The target was an mRNA interferase from the Terrabacteria group.

Target sequence: MNVKRGELYYADLSDGVGSEQSGIRPVIIIQNDYGNRYSTTTIVSPLTSSKKKRMPTHILIHSRDELKGNSIALLEQMRTIDKVRLIKKIGELTPEEMKKINKCIKISLNV

Starting nanobody sequence, numbered sequentially along the chain: QLQLQESGPGLVKPSETLSLTCTVSGGPLFGVLVQLSWIRQPPGKGLEWIGHILYNLSARYNPSLENRVTISVDTSKNQFSLKLSSVTAADTAVYYCARIEYNPLTDSKTEYRGQGTLVTVSS

The predicted pose of the binder on its target:
Amino acid sequence: MNVKRGELYYADLSDGVGSEQSGIRPVIIIQNDYGNRYSTTTIVSPLTSSKKKRMPTHILIHSRDELKGNSIALLEQMRTIDKVRLIKKIGELTPEEMKKINKCIKISLNV
Amino acid sequence: QLQLQESGPGLVKPSETLSLTCTVSGGPLFGVLVQLSWIRQPPGKGLEWIGHILYNLSARYNPSLENRVTISVDTSKNQFSLKLSSVTAADTAVYYCARIEYNPLTDSKTEYRGQGTLVTVSS
């Protein structure tokens, strides 16, 4: 499966524990495209429709294409997944949105 | 109202293949947000996840069973199936099928489960 940074997918995160975002849900591909091309894994950020208290690592993602409602990306919950977990591409982010994502990643990792 | 019903032989000989079918009625079998799952409960033990299959036909299995298990879908019959090869007495259990549908808009899920069918592995 060919994935690109900034694409949105439904993914199977069913084996999450505790406060981890779990179940089938939208994710953003955030791994670089060299890794996306050559690895069996990718790095994603989950989206949630649940109301969350604002954190500097959260980004509002407006509805688009097959993402029917507004969602919040939780960059503090970025994780590696095997690409087999990716079910269907449902959209993609703009370059402007990805700039905001990059800022939240830097905050999450203190870099 | 969506309902699930397991069917298949109740008795399987050691070393043979256990084969079960789950028929879904009252609604669609599948969708992009749906997991179709098999679980089992050996006598006197808790529930054990066997595996599930997703809309893109990607399947994931319990690592302890993955070399012996296959889950497949027949959309024309609104069914999905389990095959477990090389069975032993340890595979004696009540087998359940389940359909779990996720709703990302409400961050929730709905599960429908069959009544279960006992499969005994015995010579």

All structures and binding outcomes described here were computed, and none was measured in an experiment.

The first mutant had leucine in place of Tyr102, in the nanobody's CDR3. Computationally, it bound far less favorably than the starting design, which served as the template (the best design so far, from which each mutant was made). The tyrosine had rested against the target's Gly23 and Ile24, whereas with leucine the binder could not be placed reliably on the target. This suggested that a hydrophobic side chain alone could not stand in for the flat ring, and Tyr102 stayed.

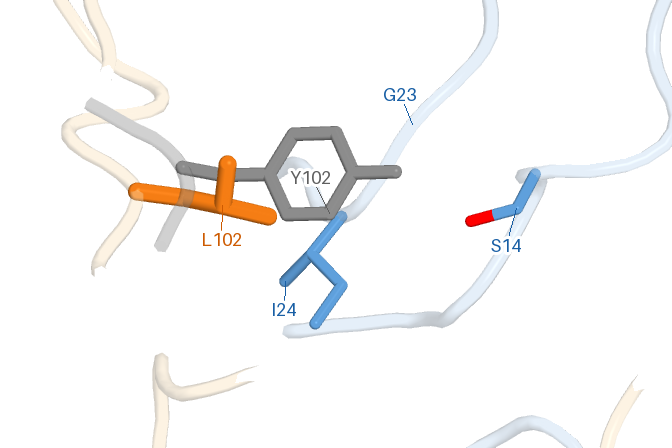
Leucine in place of Tyr102, with the old side chain in gray, the new one in orange and the target's Ser14, Gly23 and Ile24 in blue. Only one of the repeated predictions is pictured each time, with dashes for its possible hydrogen bonds; the description keeps to bonds found in a majority of the models.

With histidine in place of Tyr102, predicted binding was about the same as for the template. Histidine preserved the packing against the target's Gly23 and Ile24 and added a hydrogen bond to the Ile24 backbone. A smaller aromatic ring could apparently do the same job, but the extra bond brought no evident benefit, and the template kept its tyrosine.

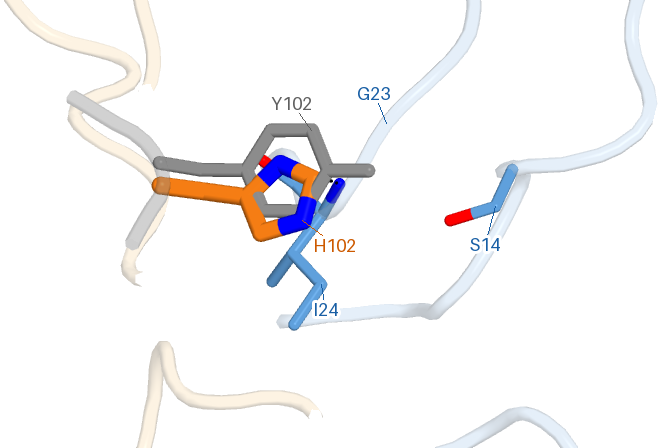
Histidine in place of Tyr102, beside the target's Ser14, Gly23 and Ile24.

Taking the template as the baseline, methionine in place of Gln35, in CDR1, left modelled affinity roughly level. Glutamine had hydrogen-bonded to the target's Asp12 and Ser14 while touching Ile24. Methionine gave up those bonds and lay against Ser14 and Ile24, so nonpolar contact may have made up for the lost polar pairing. The mutation was not carried forward.

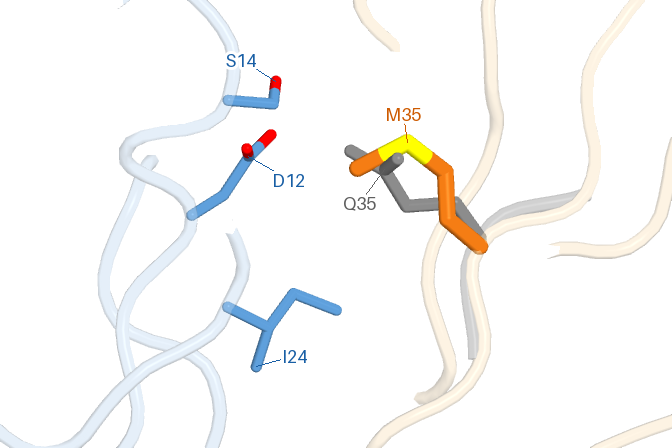
Methionine in place of Gln35, with the target's Asp12, Ser14 and Ile24.

Isoleucine in place of Asn56, in CDR2, was a large predicted regression from the template. The asparagine had formed a hydrogen bond to the backbone of the target's Leu86, in a loop. An isoleucine side chain cannot make such a bond, and its branched shape may also have strained CDR2. No trustworthy bound structure emerged to separate these explanations, and Asn56 was retained.

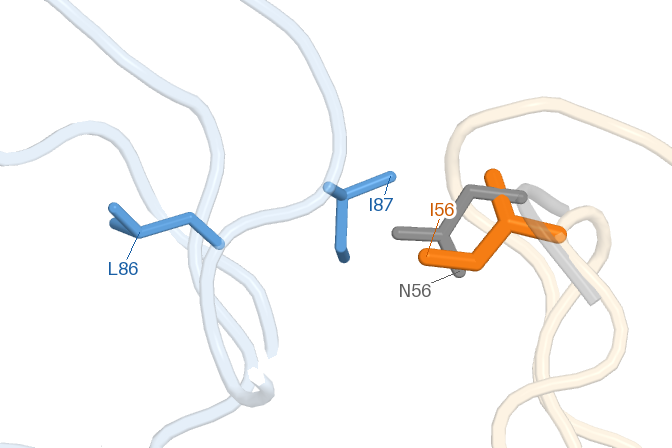
Isoleucine in place of Asn56, near the target's Leu86 and Ile87.

In the computation, the binder carrying tyrosine in place of Val32, in CDR1, bound less favorably than the template. Both side chains lay against the target's Tyr10 and Lys88, but the effects reached CDR2, where Tyr55 gained contact with the target's Ile87 and Asn56 lost its hydrogen bond to the Leu86 backbone. The bulky ring may have shifted the binder enough to exchange a useful bond for less useful packing. Valine stayed.

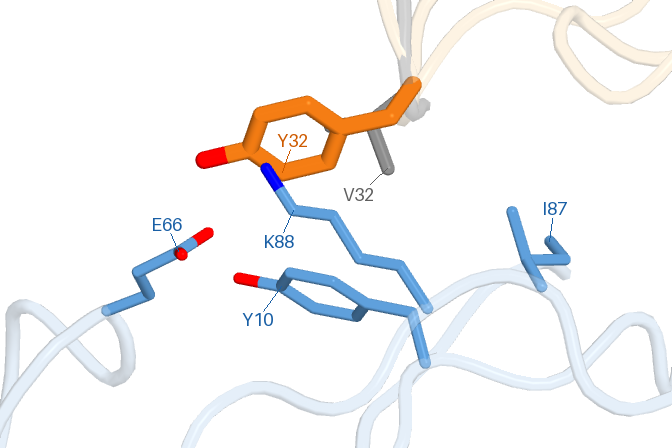
Tyrosine in place of Val32, with the target's Tyr10, Glu66, Ile87 and Lys88.

With phenylalanine in place of Leu33, the next residue in CDR1, binding was predicted to be much weaker than for the template. Leucine had leaned on the target's Tyr10, on a strand, and the mutant yielded no dependable arrangement of the two proteins. Both side chains are hydrophobic, so the size and rigidity of the ring were the likelier problem. The mutation was dropped.

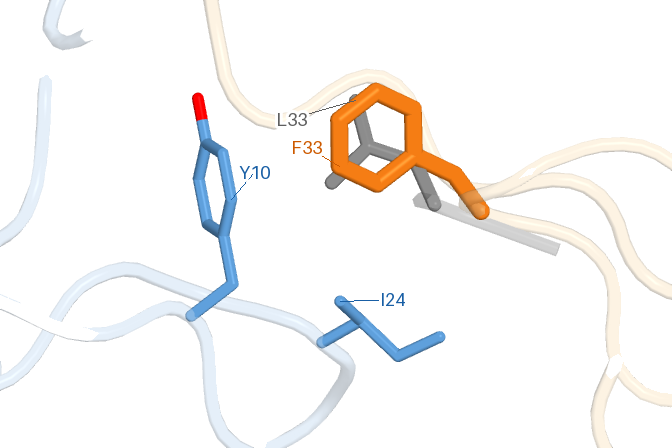
Phenylalanine in place of Leu33, beside the target's Tyr10 and Ile24.

Relative to the template, valine in place of Tyr102 sharply lowered computed affinity. Tyrosine had covered the target's Gly23 and Ile24, while valine, like leucine, left the binder's position uncertain. Together with the tolerated histidine, this pointed to a preference for a flat ring, which can lie close to the backbone at a glycine. The template was unchanged.

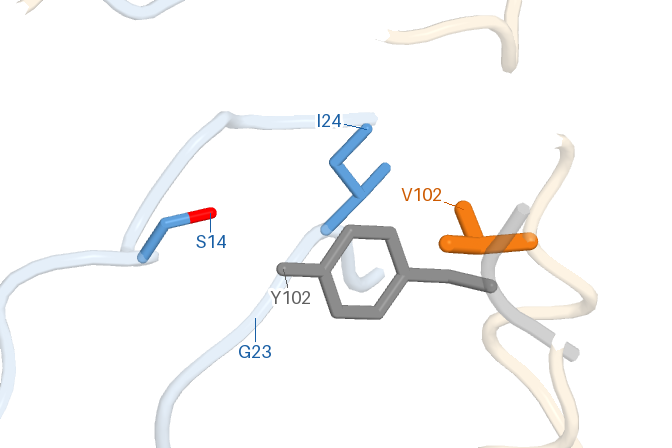
Valine in place of Tyr102, with the target's Ser14, Gly23 and Ile24.

Isoleucine in place of Val32 amounted to no real predicted change from the template. It met the same target residues, Tyr10 and Lys88. This CDR1 position seemed to have room for one more carbon, though the much larger tyrosine had been costly. With nothing gained, valine remained.

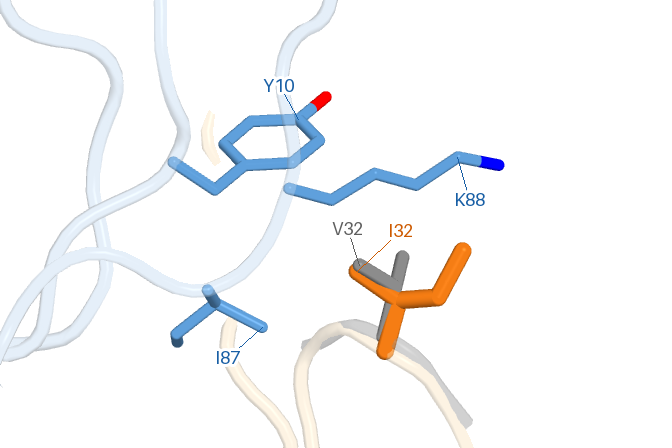
Isoleucine in place of Val32, near the target's Tyr10, Ile87 and Lys88.

Computationally, the mutant with histidine in place of Thr106, in CDR3, bound comparably to the template. Threonine had only grazed the target's Ser49, and histidine did no more. A side chain so marginal to the interface probably had little influence either way, and the mutation was not kept.

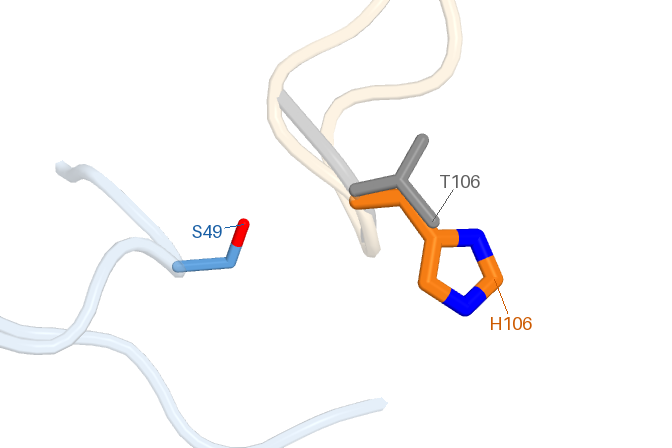
Histidine in place of Thr106, with the target's Ser49.

With threonine in place of Leu105, also in CDR3, modelled binding was about as strong as for the template. Leucine's contact with the target's Lys68 disappeared, but the hydrogen bond from the binder's backbone to the target's Ser49 survived. The main chain thus appeared to matter more here than the side chain. Leu105 stayed.

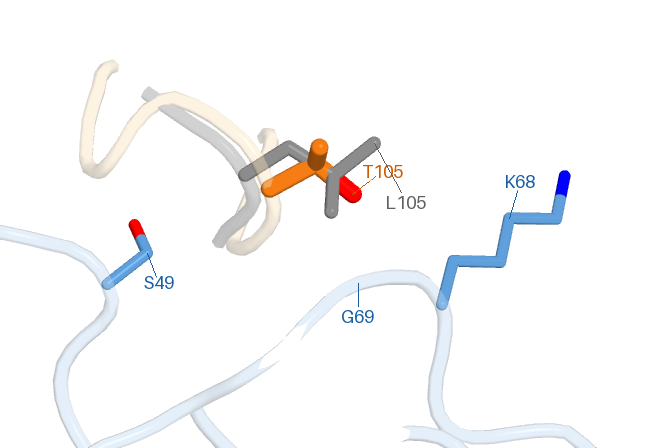
Threonine in place of Leu105, beside the target's Ser49, Lys68 and Gly69.

Against the template baseline, asparagine in place of Leu54, in CDR2, raised predicted affinity. Leucine had sat against the target's Asp12 and Ile87, putting a nonpolar group next to a carboxylate. Asparagine, similar in size, kept both contacts and hydrogen-bonded to Asp12, while the binder's Asn56 gained a bond to the backbone of the target's Val84. Giving the charged group a compact polar partner plausibly explained the gain, and this mutant became the template.

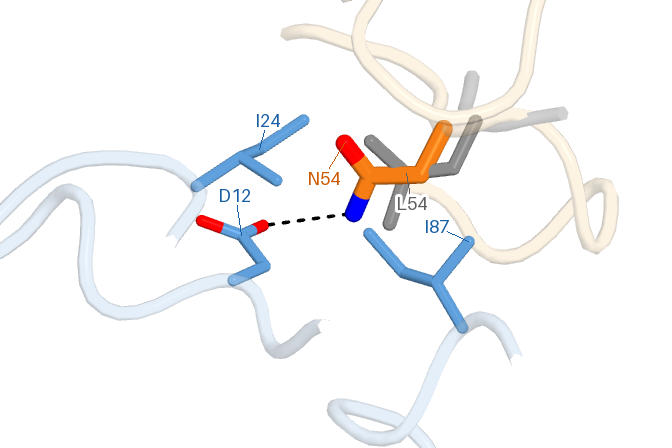
Asparagine in place of Leu54, with the target's Asp12, Ile24 and Ile87.

Isoleucine in place of Asn56, now made on the new template, was again a large computed regression. Here Asn56 had bonded to the target's backbone at Val84 and Leu86 and rested against Ile87, and with isoleucine no credible complex was obtained. The same result in both backgrounds strengthened the inference that this small amide helped anchor CDR2, and it was retained.

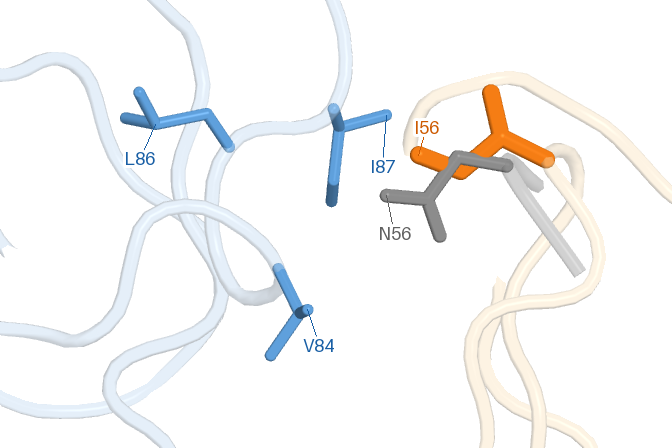
Isoleucine in place of Asn56, near the target's Val84, Leu86 and Ile87.

In the prediction, the binder carrying threonine in place of Pro104, in CDR3, bound more favorably than the template. Threonine preserved the contact with the target's Pro26 and the backbone hydrogen bond to its Ser49, but lost proline's contact with Tyr10. The contacts therefore did not explain the gain, although removing proline's backbone constraint may have let the loop settle more easily. The mutation joined Asn54 in the template.

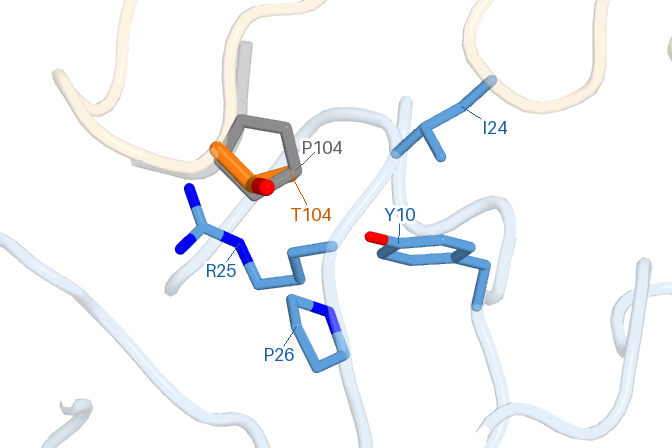
Threonine in place of Pro104, with the target's Tyr10, Ile24, Arg25 and Pro26.

With serine in place of Tyr102, binding was expected to be weaker than for the template. The short side chain only brushed the target's Ile24, where the ring had spanned Gly23 and Ile24, again consistent with a preference for an aromatic residue. The loss was milder than with leucine or valine, but those had been made on an earlier template, so the comparison was indirect. Tyr102 stayed.

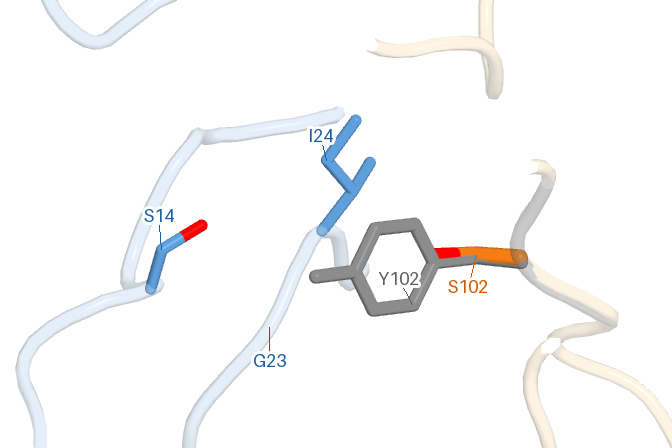
Serine in place of Tyr102, beside the target's Ser14, Gly23 and Ile24.

With the template as the baseline, phenylalanine in place of Arg60, in CDR2, increased modelled affinity. Arginine had formed a salt bridge with the target's Asp15, but had also held its positive charge close to the target's Arg85. Phenylalanine instead settled against Val84 and Arg85, in a helical stretch of the target. Relief of the repulsion and the new packing together seemed to outweigh the lost salt bridge, and this mutant became the template.

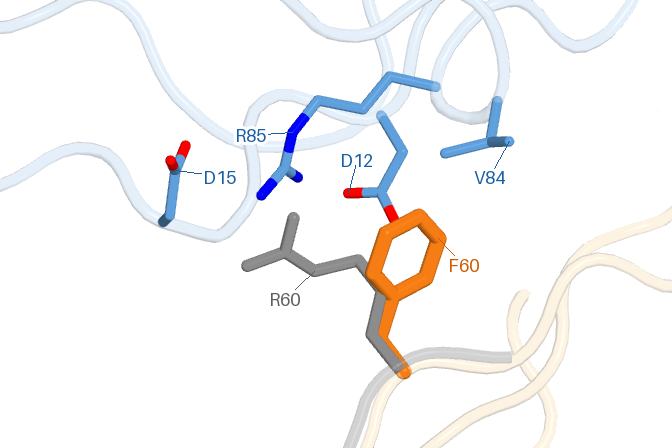
Phenylalanine in place of Arg60, with the target's Asp12, Asp15, Val84 and Arg85.

Histidine in place of Asn54 was a predicted step back from the template. It kept the hydrogen bond to the target's Asp12 and the packing against Asp12 and Ile87, and also reached Ile24. Elsewhere, the binder's Tyr55 gained contact with Ile87, but its Ser58 lost a hydrogen bond to the backbone of the target's Val84. As with tyrosine at position 32, added bulk may have displaced CDR2 from the target's backbone. Asn54 was retained.

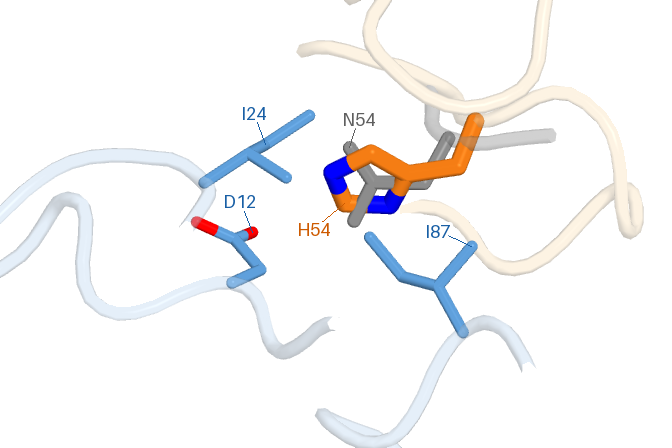
Histidine in place of Asn54, near the target's Asp12, Ile24 and Ile87.

The best design overall carried asparagine in place of Leu54, phenylalanine in place of Arg60 and threonine in place of Pro104. It was predicted to bind far better than the starting nanobody, and its interface was modelled with confidence.

Final nanobody sequence: QLQLQESGPGLVKPSETLSLTCTVSGGPLFGVLVQLSWIRQPPGKGLEWIGHINYNLSAFYNPSLENRVTISVDTSKNQFSLKLSSVTAADTAVYYCARIEYNTLTDSKTEYRGQGTLVTVSS

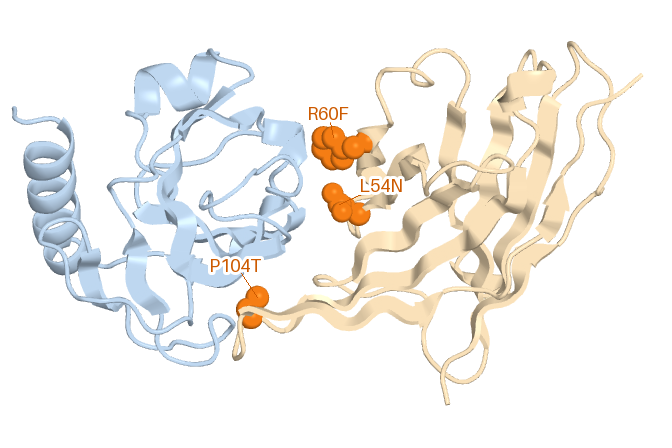
The whole final complex, with the target in pale blue, the binder in pale orange and the side chains that differ from the start as orange spheres.

Taken together, the predictions favored a binder that met the target's Asp12 with polar side chains, here Gln35, His52 and Asn54. Compact asparagine suited position 54 better than leucine or histidine, while position 35 also accepted methionine. Nearby, the small polar residues Asn56 and Ser58 held the target's backbone at Leu86 and Val84, and an uncharged ring at position 60 suited the surface around the target's Arg85.

The modelled packing favored moderately sized aliphatic residues against the target's Tyr10, namely valine or isoleucine at binder position 32 and leucine at 33, and a tyrosine or histidine ring at 102 over the target's Gly23 and Ile24. Further along CDR3, the backbone at 104, 105 and 107 bonded to the target's Ser49, with threonine preferred to proline at 104. The binder's Asp107, which was never varied, paired with the target's Arg25 and bonded to Thr48 and Ser50. Positions 105 and 106 tolerated the mutations tried.

The predictions argued against larger rings at binder positions 32, 33 and 54, a branched hydrophobic residue at 56, a positive charge beside the target's Arg85, and loss of the ring at 102. They also disfavored extra packing when it came at the cost of CDR2's hydrogen bonds to the target's backbone.